A minibinder against a DUF4279 domain

The starting design was a 65-residue minibinder that laid its first strand alongside a strand of the target, the DUF4279 domain-containing protein from Chitinophaga caseinilytica. All structures and binding effects described here were computed rather than measured, and they could be mistaken.

Target sequence: MDKVSIALKYSKFSDSIEDISNELVLVPTDSNVKGERYSLKSHDGRIEKQYQYNYWEYRFVIETDVWIQTIANSFVDEVVEPRKEQLKRIASNGQLEFFISAELYGMANPGFHFEKETIALLAYIGAEIDIDLYNFTAKG

Starting design: MIRQRLRIKFFPVNGQILAVITSSTVEDDDDDPERIEYLIGTLDADGRLTPRRVSRAEFERAKAQ

The two are predicted to dock like this:
Amino acid sequence: MDKVSIALKYSKFSDSIEDISNELVLVPTDSNVKGERYSLKSHDGRIEKQYQYNYWEYRFVIETDVWIQTIANSFVDEVVEPRKEQLKRIASNGQLEFFISAELYGMANPGFHFEKETIALLAYIGAEIDIDLYNFTAKG
Amino acid sequence: MIRQRLRIKFFPVNGQILAVITSSTVEDDDDDPERIEYLIGTLDADGRLTPRRVSRAEFERAKAQ
Repeated sequence: MDKVSIALKYSKFSDSIEDISNELVLVPTDSNVKGERYSLKSHDGRIEKQYQYNYWEYRFVIETDVWIQTIANSFVDEVVEPRKEQLKRIASNGQLEFFISAELYGMANPGFHFEKETIALLAYIGAEIDIDLYNFTAKG
Repeated sequence: MIRQRLRIKFFPVNGQILAVITSSTVEDDDDDPERIEYLIGTLDADGRLTPRRVSRAEFERAKAQ
């Protein structure tokens, strides 16, 4: 089964996490508040850092035999399209990204494309697109 | 394992949609150079986007206006 991750990622904004969540009517799956401290385990022990910017994320993760194209199209139709005006508004005040990541274990690379309507939608919103595919089915 | 990465950034300017597309492929830990393409798209009366590939110089001029 493939592991597919699709997300809206929003960063470097001034509004509170709560304001973004209320604007979009979405419960974020992850968020960071600028200036909050966090610890990382490193080579030499623990390192304390601060988040450099606000971060808000709505991520969908699934293990599936369904073609990644179908999963991505569903996320666009159900999450992105209904919120296009709200997303356009927040994109002008920060960095908005439509993110897809996948680990492909099925048949050899099944291909992936964006419908022209999807591209037009994301361009209208002003969202960046980031697609990151790891194909483990290719003969290495 | 093969890793493929595609990034697109849009810039709406004066009724056009400009885009920068960055792509790369990593195969067996050997990297291909990043490939960067610059596009200018025009929306027609029917809402169709007609992109064309342009030079970086033409892109930067269009973005500045």

Below, residues numbered up to 65 belong to the binder, and higher numbers to the target. Binder Ile2, Gln4, Leu6 and Ile8 made backbone hydrogen bonds with target Asn135, Leu133, Ile131 and Ile129, respectively. Between them, Arg3, Arg5 and Lys9 formed salt bridges with Asp132, Asp130 and Glu128, while Phe10 and Ile17 rested against a neighbouring target helix. Each candidate was made from, and compared with, the best design so far, called the template.

The first candidate, Ile8Leu, was predicted to have lower affinity. Leucine kept the backbone hydrogen bonding and packing with Ile129, but Phe10 lost touch with Leu122. Isoleucine branches close to the backbone, which suits a strand, and may have positioned its neighbours better. Ile8 stayed.

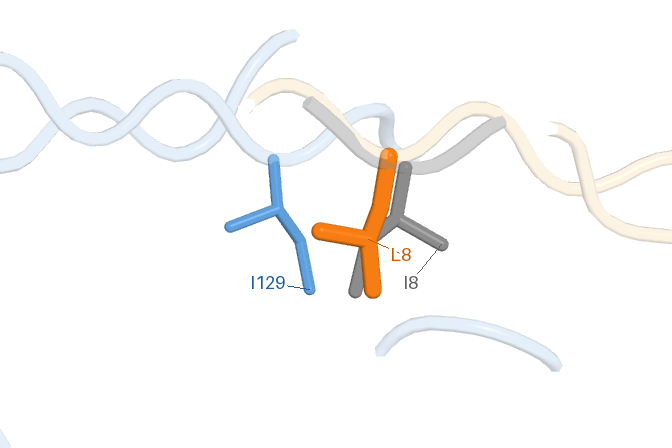
Ile8Leu beside target Ile129, with the old side chain gray, the new one orange and target residues blue, as in all close-ups. Only one of the repeated predictions is pictured each time, with dashes for its possible hydrogen bonds; some don't hold up in repeat predictions, and the text doesn't count them.

For Arg3Asn, Arg7Asn and Lys9Asn together, the computed result was much weaker binding, and the candidate could not be placed reliably on the target. The mutations removed long, positive side chains facing an acidic strand, a plausible cause, although their separate effects were hidden. The template was unchanged.

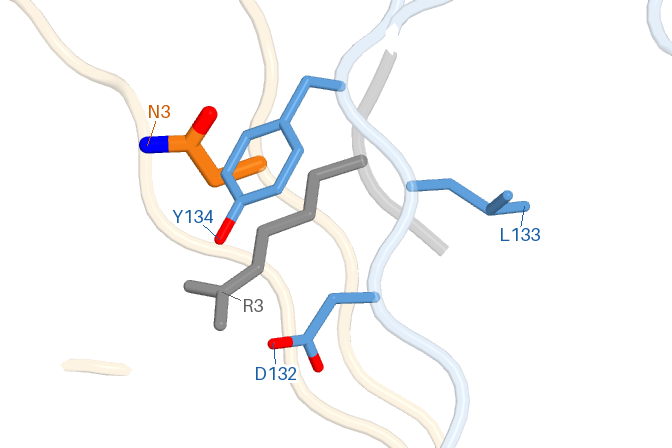
Arg3Asn with target Asp132, Leu133 and Tyr134.

Arg7Asn alone was flagged for a predicted affinity gain. Arginine had only leaned on Asp130, whereas asparagine packed against Glu128 and hydrogen-bonded to it and to the backbone of Ile129. These contacts apparently outweighed the loss of the salt bridges from Arg5 to Asp130 and from Lys9 to Glu128. This candidate became the template.

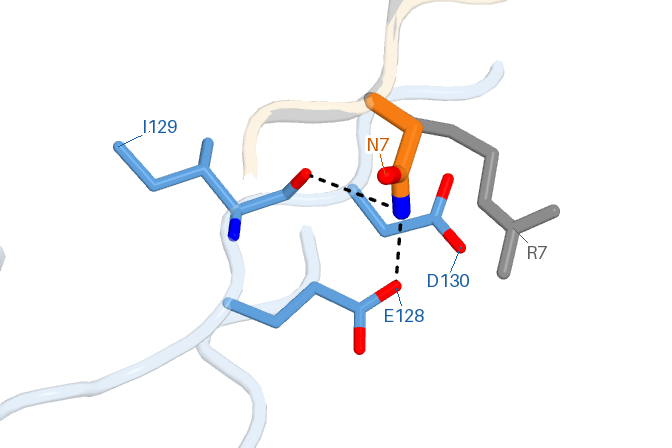
Arg7Asn with target Glu128, Ile129 and Asp130.

Next to that template, a candidate with Asn7Ile, Leu39Phe and Leu43Phe was predicted to bind better. Ile7 gave up the asparagine's hydrogen bonds and only grazed Ile129 and Asp130, and position 39 still made no lasting target contact. On the third strand, Phe43 reached both Ile119 and Ala123, where leucine had touched only Ile119. Arg5 also regained its bridge to Asp130, and the backbone of Asp46 hydrogen-bonded to Lys116. Fuller coverage of the hydrophobic helix face may have helped, but no mutation was tested alone. All three were carried into the new template.

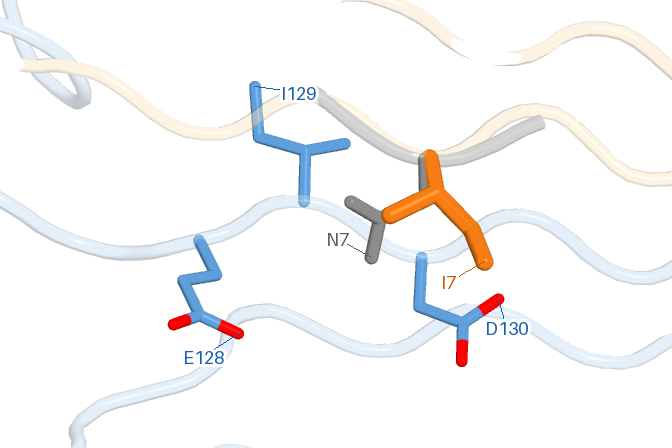
Asn7Ile with target Glu128, Ile129 and Asp130.

The Arg5Lys candidate was expected to bind less tightly than the template. Arginine had bridged to Asp130 and packed on Asp132, while lysine formed salt bridges with both. The contacts did not readily explain the loss, though arginine's broad, flat tip may have fitted this surface better. Arg5 was retained.

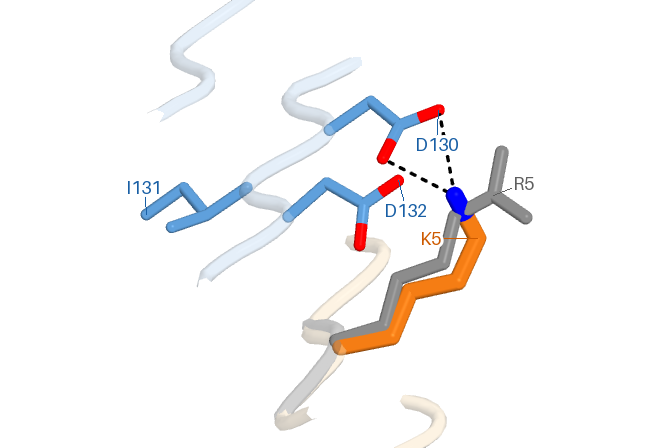
Arg5Lys with target Asp130, Ile131 and Asp132.

Phe10Val was predicted to show weaker binding than the template. Phenylalanine had packed against Leu122, Ala123 and Ile129, spanning helix and strand. Valine touched Ile119, Leu122 and Ala123 but missed Ile129. Ile17 picked up Ile119 and Ala120, yet Phe43 lost Ala123, Asp46 lost Lys116, and Leu49 lost its packing on Ile119. The smaller side chain seemed to let the binder settle differently against the helix, and Phe10 stayed.

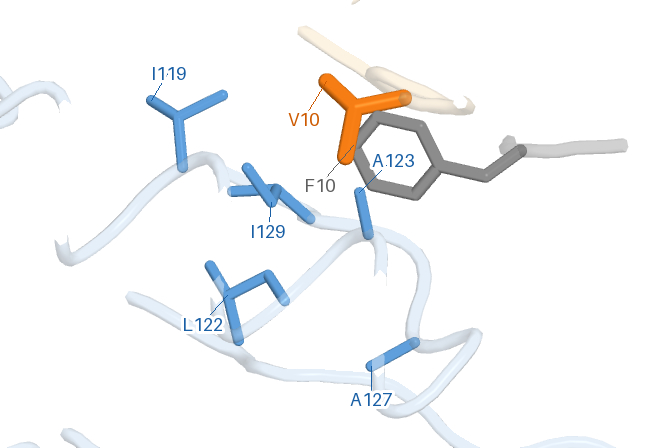
Phe10Val with target Ile119, Leu122, Ala123, Ala127 and Ile129.

With Ile2Val, Leu6Phe and Lys9Ala, predicted affinity fell sharply. Each new residue kept its predecessor's contacts, with Asn135, Ile131 and Glu128, respectively. Elsewhere Phe10 gained Ile119, but the Phe43–Ala123, Asp46–Lys116 and Leu49–Ile119 contacts disappeared. Intact strand pairing was evidently not enough, although no single mutation could be blamed. None was kept.

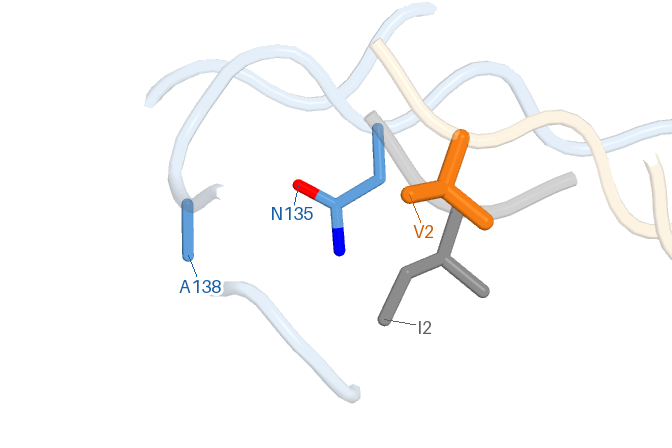
Ile2Val with target Asn135 and Ala138.

For Arg3Phe, the computed binding was far weaker. Arginine had formed a salt bridge with Asp132 while both hydrogen-bonding to Tyr134 and packing against it. Phenylalanine lay against the same residues but could supply neither polar interaction. New links from Gln4 to Asn109 and from Arg5 to Asp132 apparently could not compensate, and the template stood.

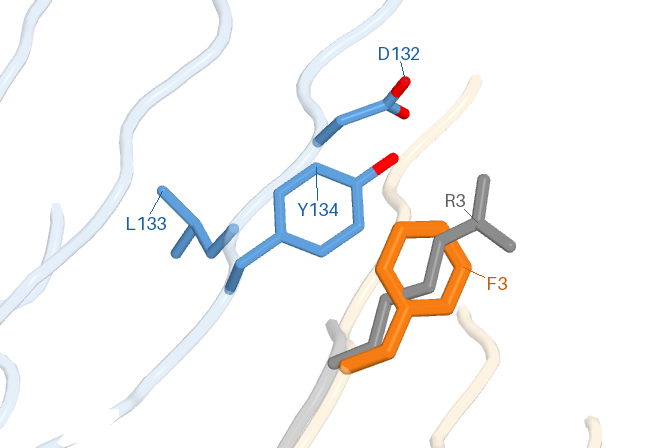
Arg3Phe with target Asp132, Leu133 and Tyr134.

The combination of Ile2Leu, Arg3Asn and Arg5Thr was flagged for a large predicted loss of affinity, and its position on the target was uncertain. Short, neutral residues had replaced the arginines that paired with Asp132 and Asp130, probably leaving those acids without partners. The part played by Ile2Leu was unknown, and the candidate was dropped.

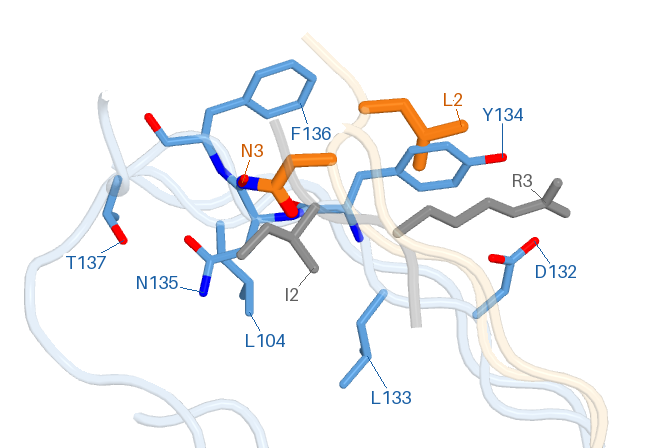
Arg3Asn and Ile2Leu, laid onto the earlier design's pose, with target Leu104 and the stretch from Asp132 to Thr137.

Compared with the template, the candidate carrying Lys9Met, Phe10Glu and Ile17Pro was predicted to bind far worse, with no dependable binding arrangement. Lys9 had touched Glu128, and Phe10 and Ile17 had both packed on Ala123. Glutamate brought a charge to a hydrophobic patch, and proline removed a backbone hydrogen-bond donor from the second strand. Either could have been damaging, and the template remained.

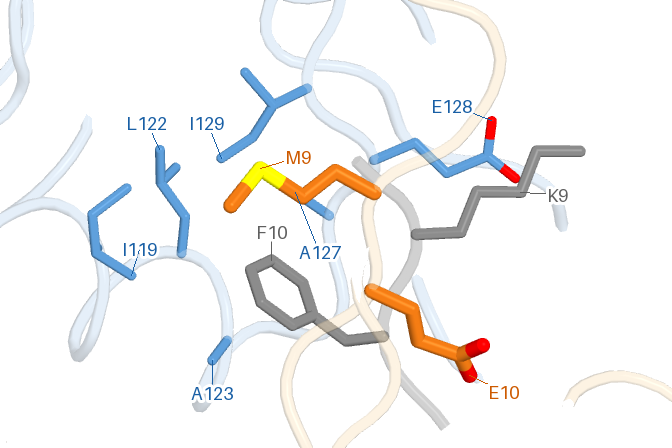
Phe10Glu and Lys9Met, laid onto the earlier design's pose, with target Ile119, Leu122, Ala123, Ala127, Glu128 and Ile129.

A candidate with Ile2Val, Gln4Leu and Arg48Ile was expected to bind much less tightly. Val2 and Leu4 preserved the backbone bonds to Asn135 and Leu133. Arg48 had only brushed the like-charged Lys116, and isoleucine had no persistent contact. Phe10 and Ile17 gained helix contacts, but the Phe43–Ala123, Asp46–Lys116 and Leu49–Ile119 contacts were again lost, suggesting a less favourable seating on the helix. These mutations were discarded.

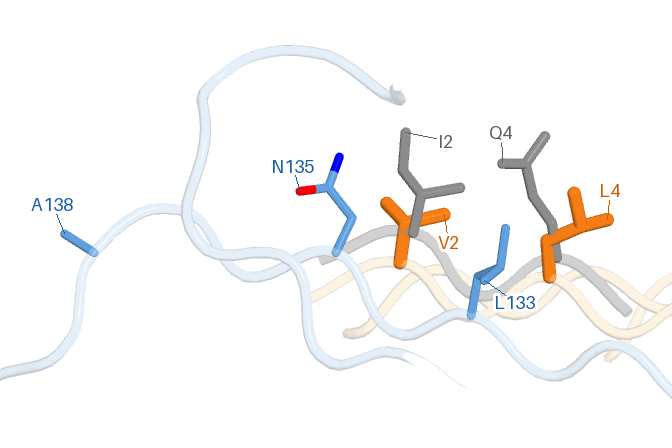
Ile2Val and Gln4Leu with target Leu133, Asn135 and Ala138.

Arg3Met was predicted to show far weaker binding than the template, and the modelled complex had no trustworthy orientation. Methionine is long and flexible like arginine, but cannot reproduce its salt bridge to Asp132 or its hydrogen bond to Tyr134. Length alone appeared insufficient, so Arg3 stayed.

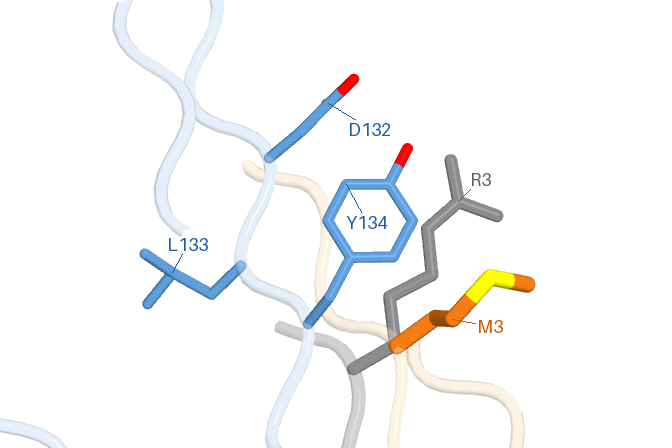
Arg3Met with target Asp132, Leu133 and Tyr134.

With Leu6Phe, Ile7Arg and Ser23Leu, predicted affinity was essentially unaltered. Phe6 kept leucine's backbone bonding and packing with Ile131, and position 23 had no regular target contact before or after. Arg7 packed on Asp130 and formed a salt bridge with it, where isoleucine had made only glancing contact. An extra bridge thus did not guarantee a gain, though opposing effects might have cancelled. The template was kept.

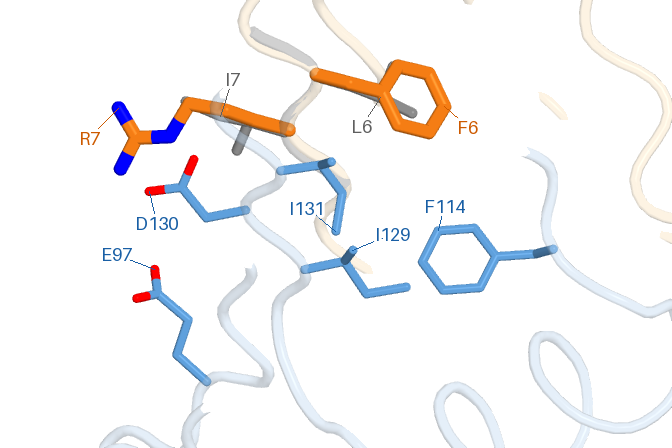
Leu6Phe and Ile7Arg with target Glu97, Phe114, Ile129, Asp130 and Ile131.

Computed binding for Arg3Lys was much weaker. Lysine kept the positive charge and the packing on Tyr134, but lost the hydrogen bond to that residue and the bridge to Asp132, which Arg5 took up instead. Arginine's branched guanidinium group can donate hydrogen bonds in several directions, which probably let it serve both partners at once. It was retained.

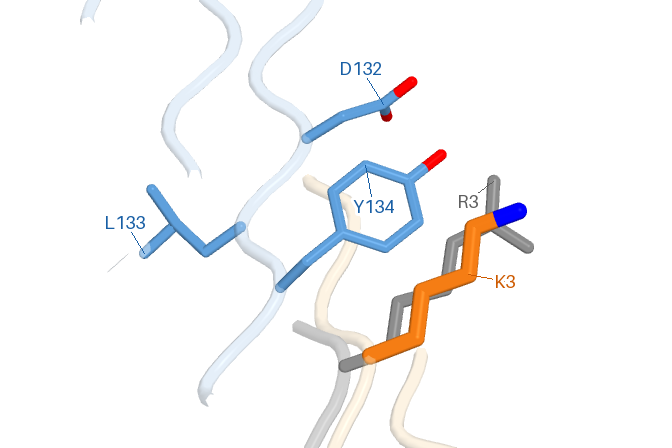
Arg3Lys with target Asp132, Leu133 and Tyr134.

Together, Arg3Val, Leu6Met and Lys9Arg were flagged for a severe predicted affinity loss, and no convincing placement emerged. Valine could not provide arginine's polar contacts with Asp132 and Tyr134, consistent with the other replacements there. The effects of Met6 near Ile131 and Arg9 near Glu128 could not be separated, and nothing was carried forward.

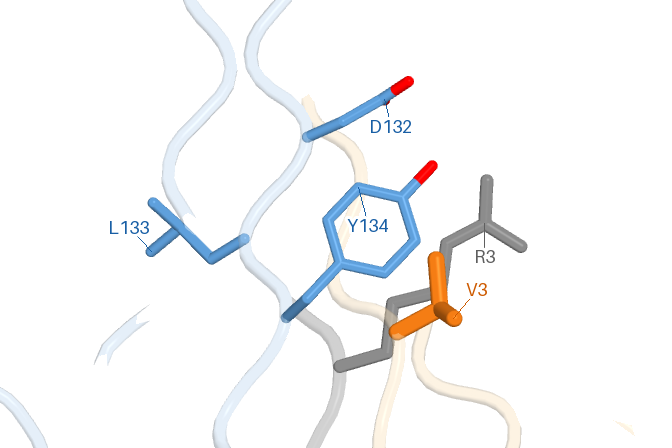
Arg3Val with target Asp132, Leu133 and Tyr134.

Against the template, Gln4Val was predicted to bind worse. The backbone bonding to Leu133 survived, but Met1 stopped packing on Tyr134. Valine usually suits strands, so that small change offered only a partial explanation. Gln4 stayed.

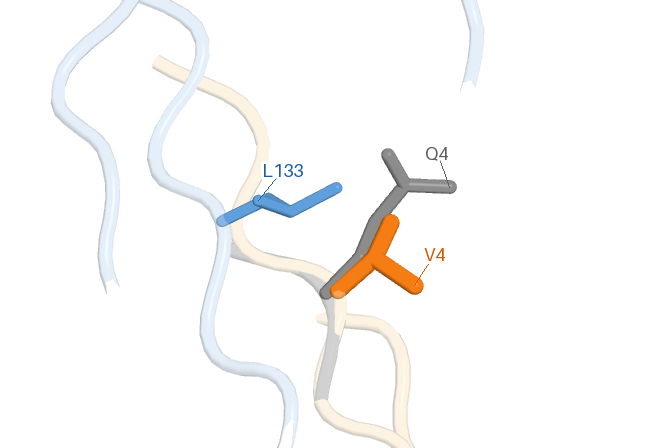
Gln4Val beside target Leu133.

The best design overall was therefore the fourth candidate, which differed from the start by Arg7Ile, Leu39Phe and Leu43Phe. It was predicted to bind far better than the starting design, with a confidently modelled interface.

Final design: MIRQRLIIKFFPVNGQILAVITSSTVEDDDDDPERIEYFIGTFDADGRLTPRRVSRAEFERAKAQ

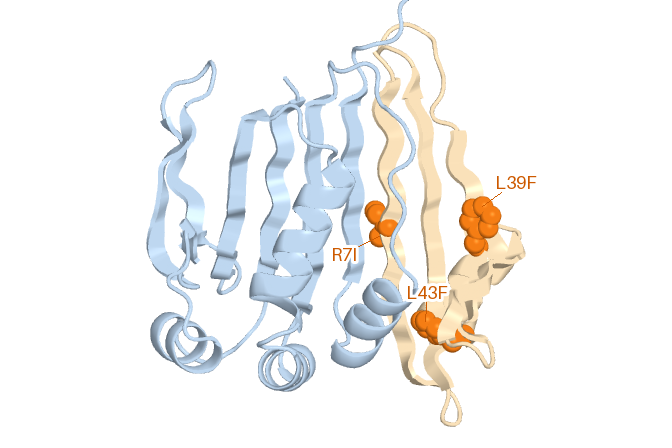
The whole final complex, with the target pale blue, the binder pale orange and the side chains that differ from the start as orange spheres.

For this target, the predictions favored a binder strand paired along Ile129 to Asn135, with isoleucine over leucine at position 8 and glutamine over valine at position 4. They most clearly favored arginine at position 3, engaging Asp132 and Tyr134, and preferred arginine to lysine at position 5, opposite Asp130. Position 7 was more permissive and did not need a charge. Against the helix face of Ile119, Leu122 and Ala123, they favored large hydrophobic side chains: Phe10, supported in the best design by Ile17, Phe43 and Leu49. The changes to avoid were replacing Arg3, even with lysine, shrinking Phe10 and, more tentatively, putting charge or proline into that hydrophobic cluster or loosening the hold of Phe43, Asp46 and Leu49 on the helix.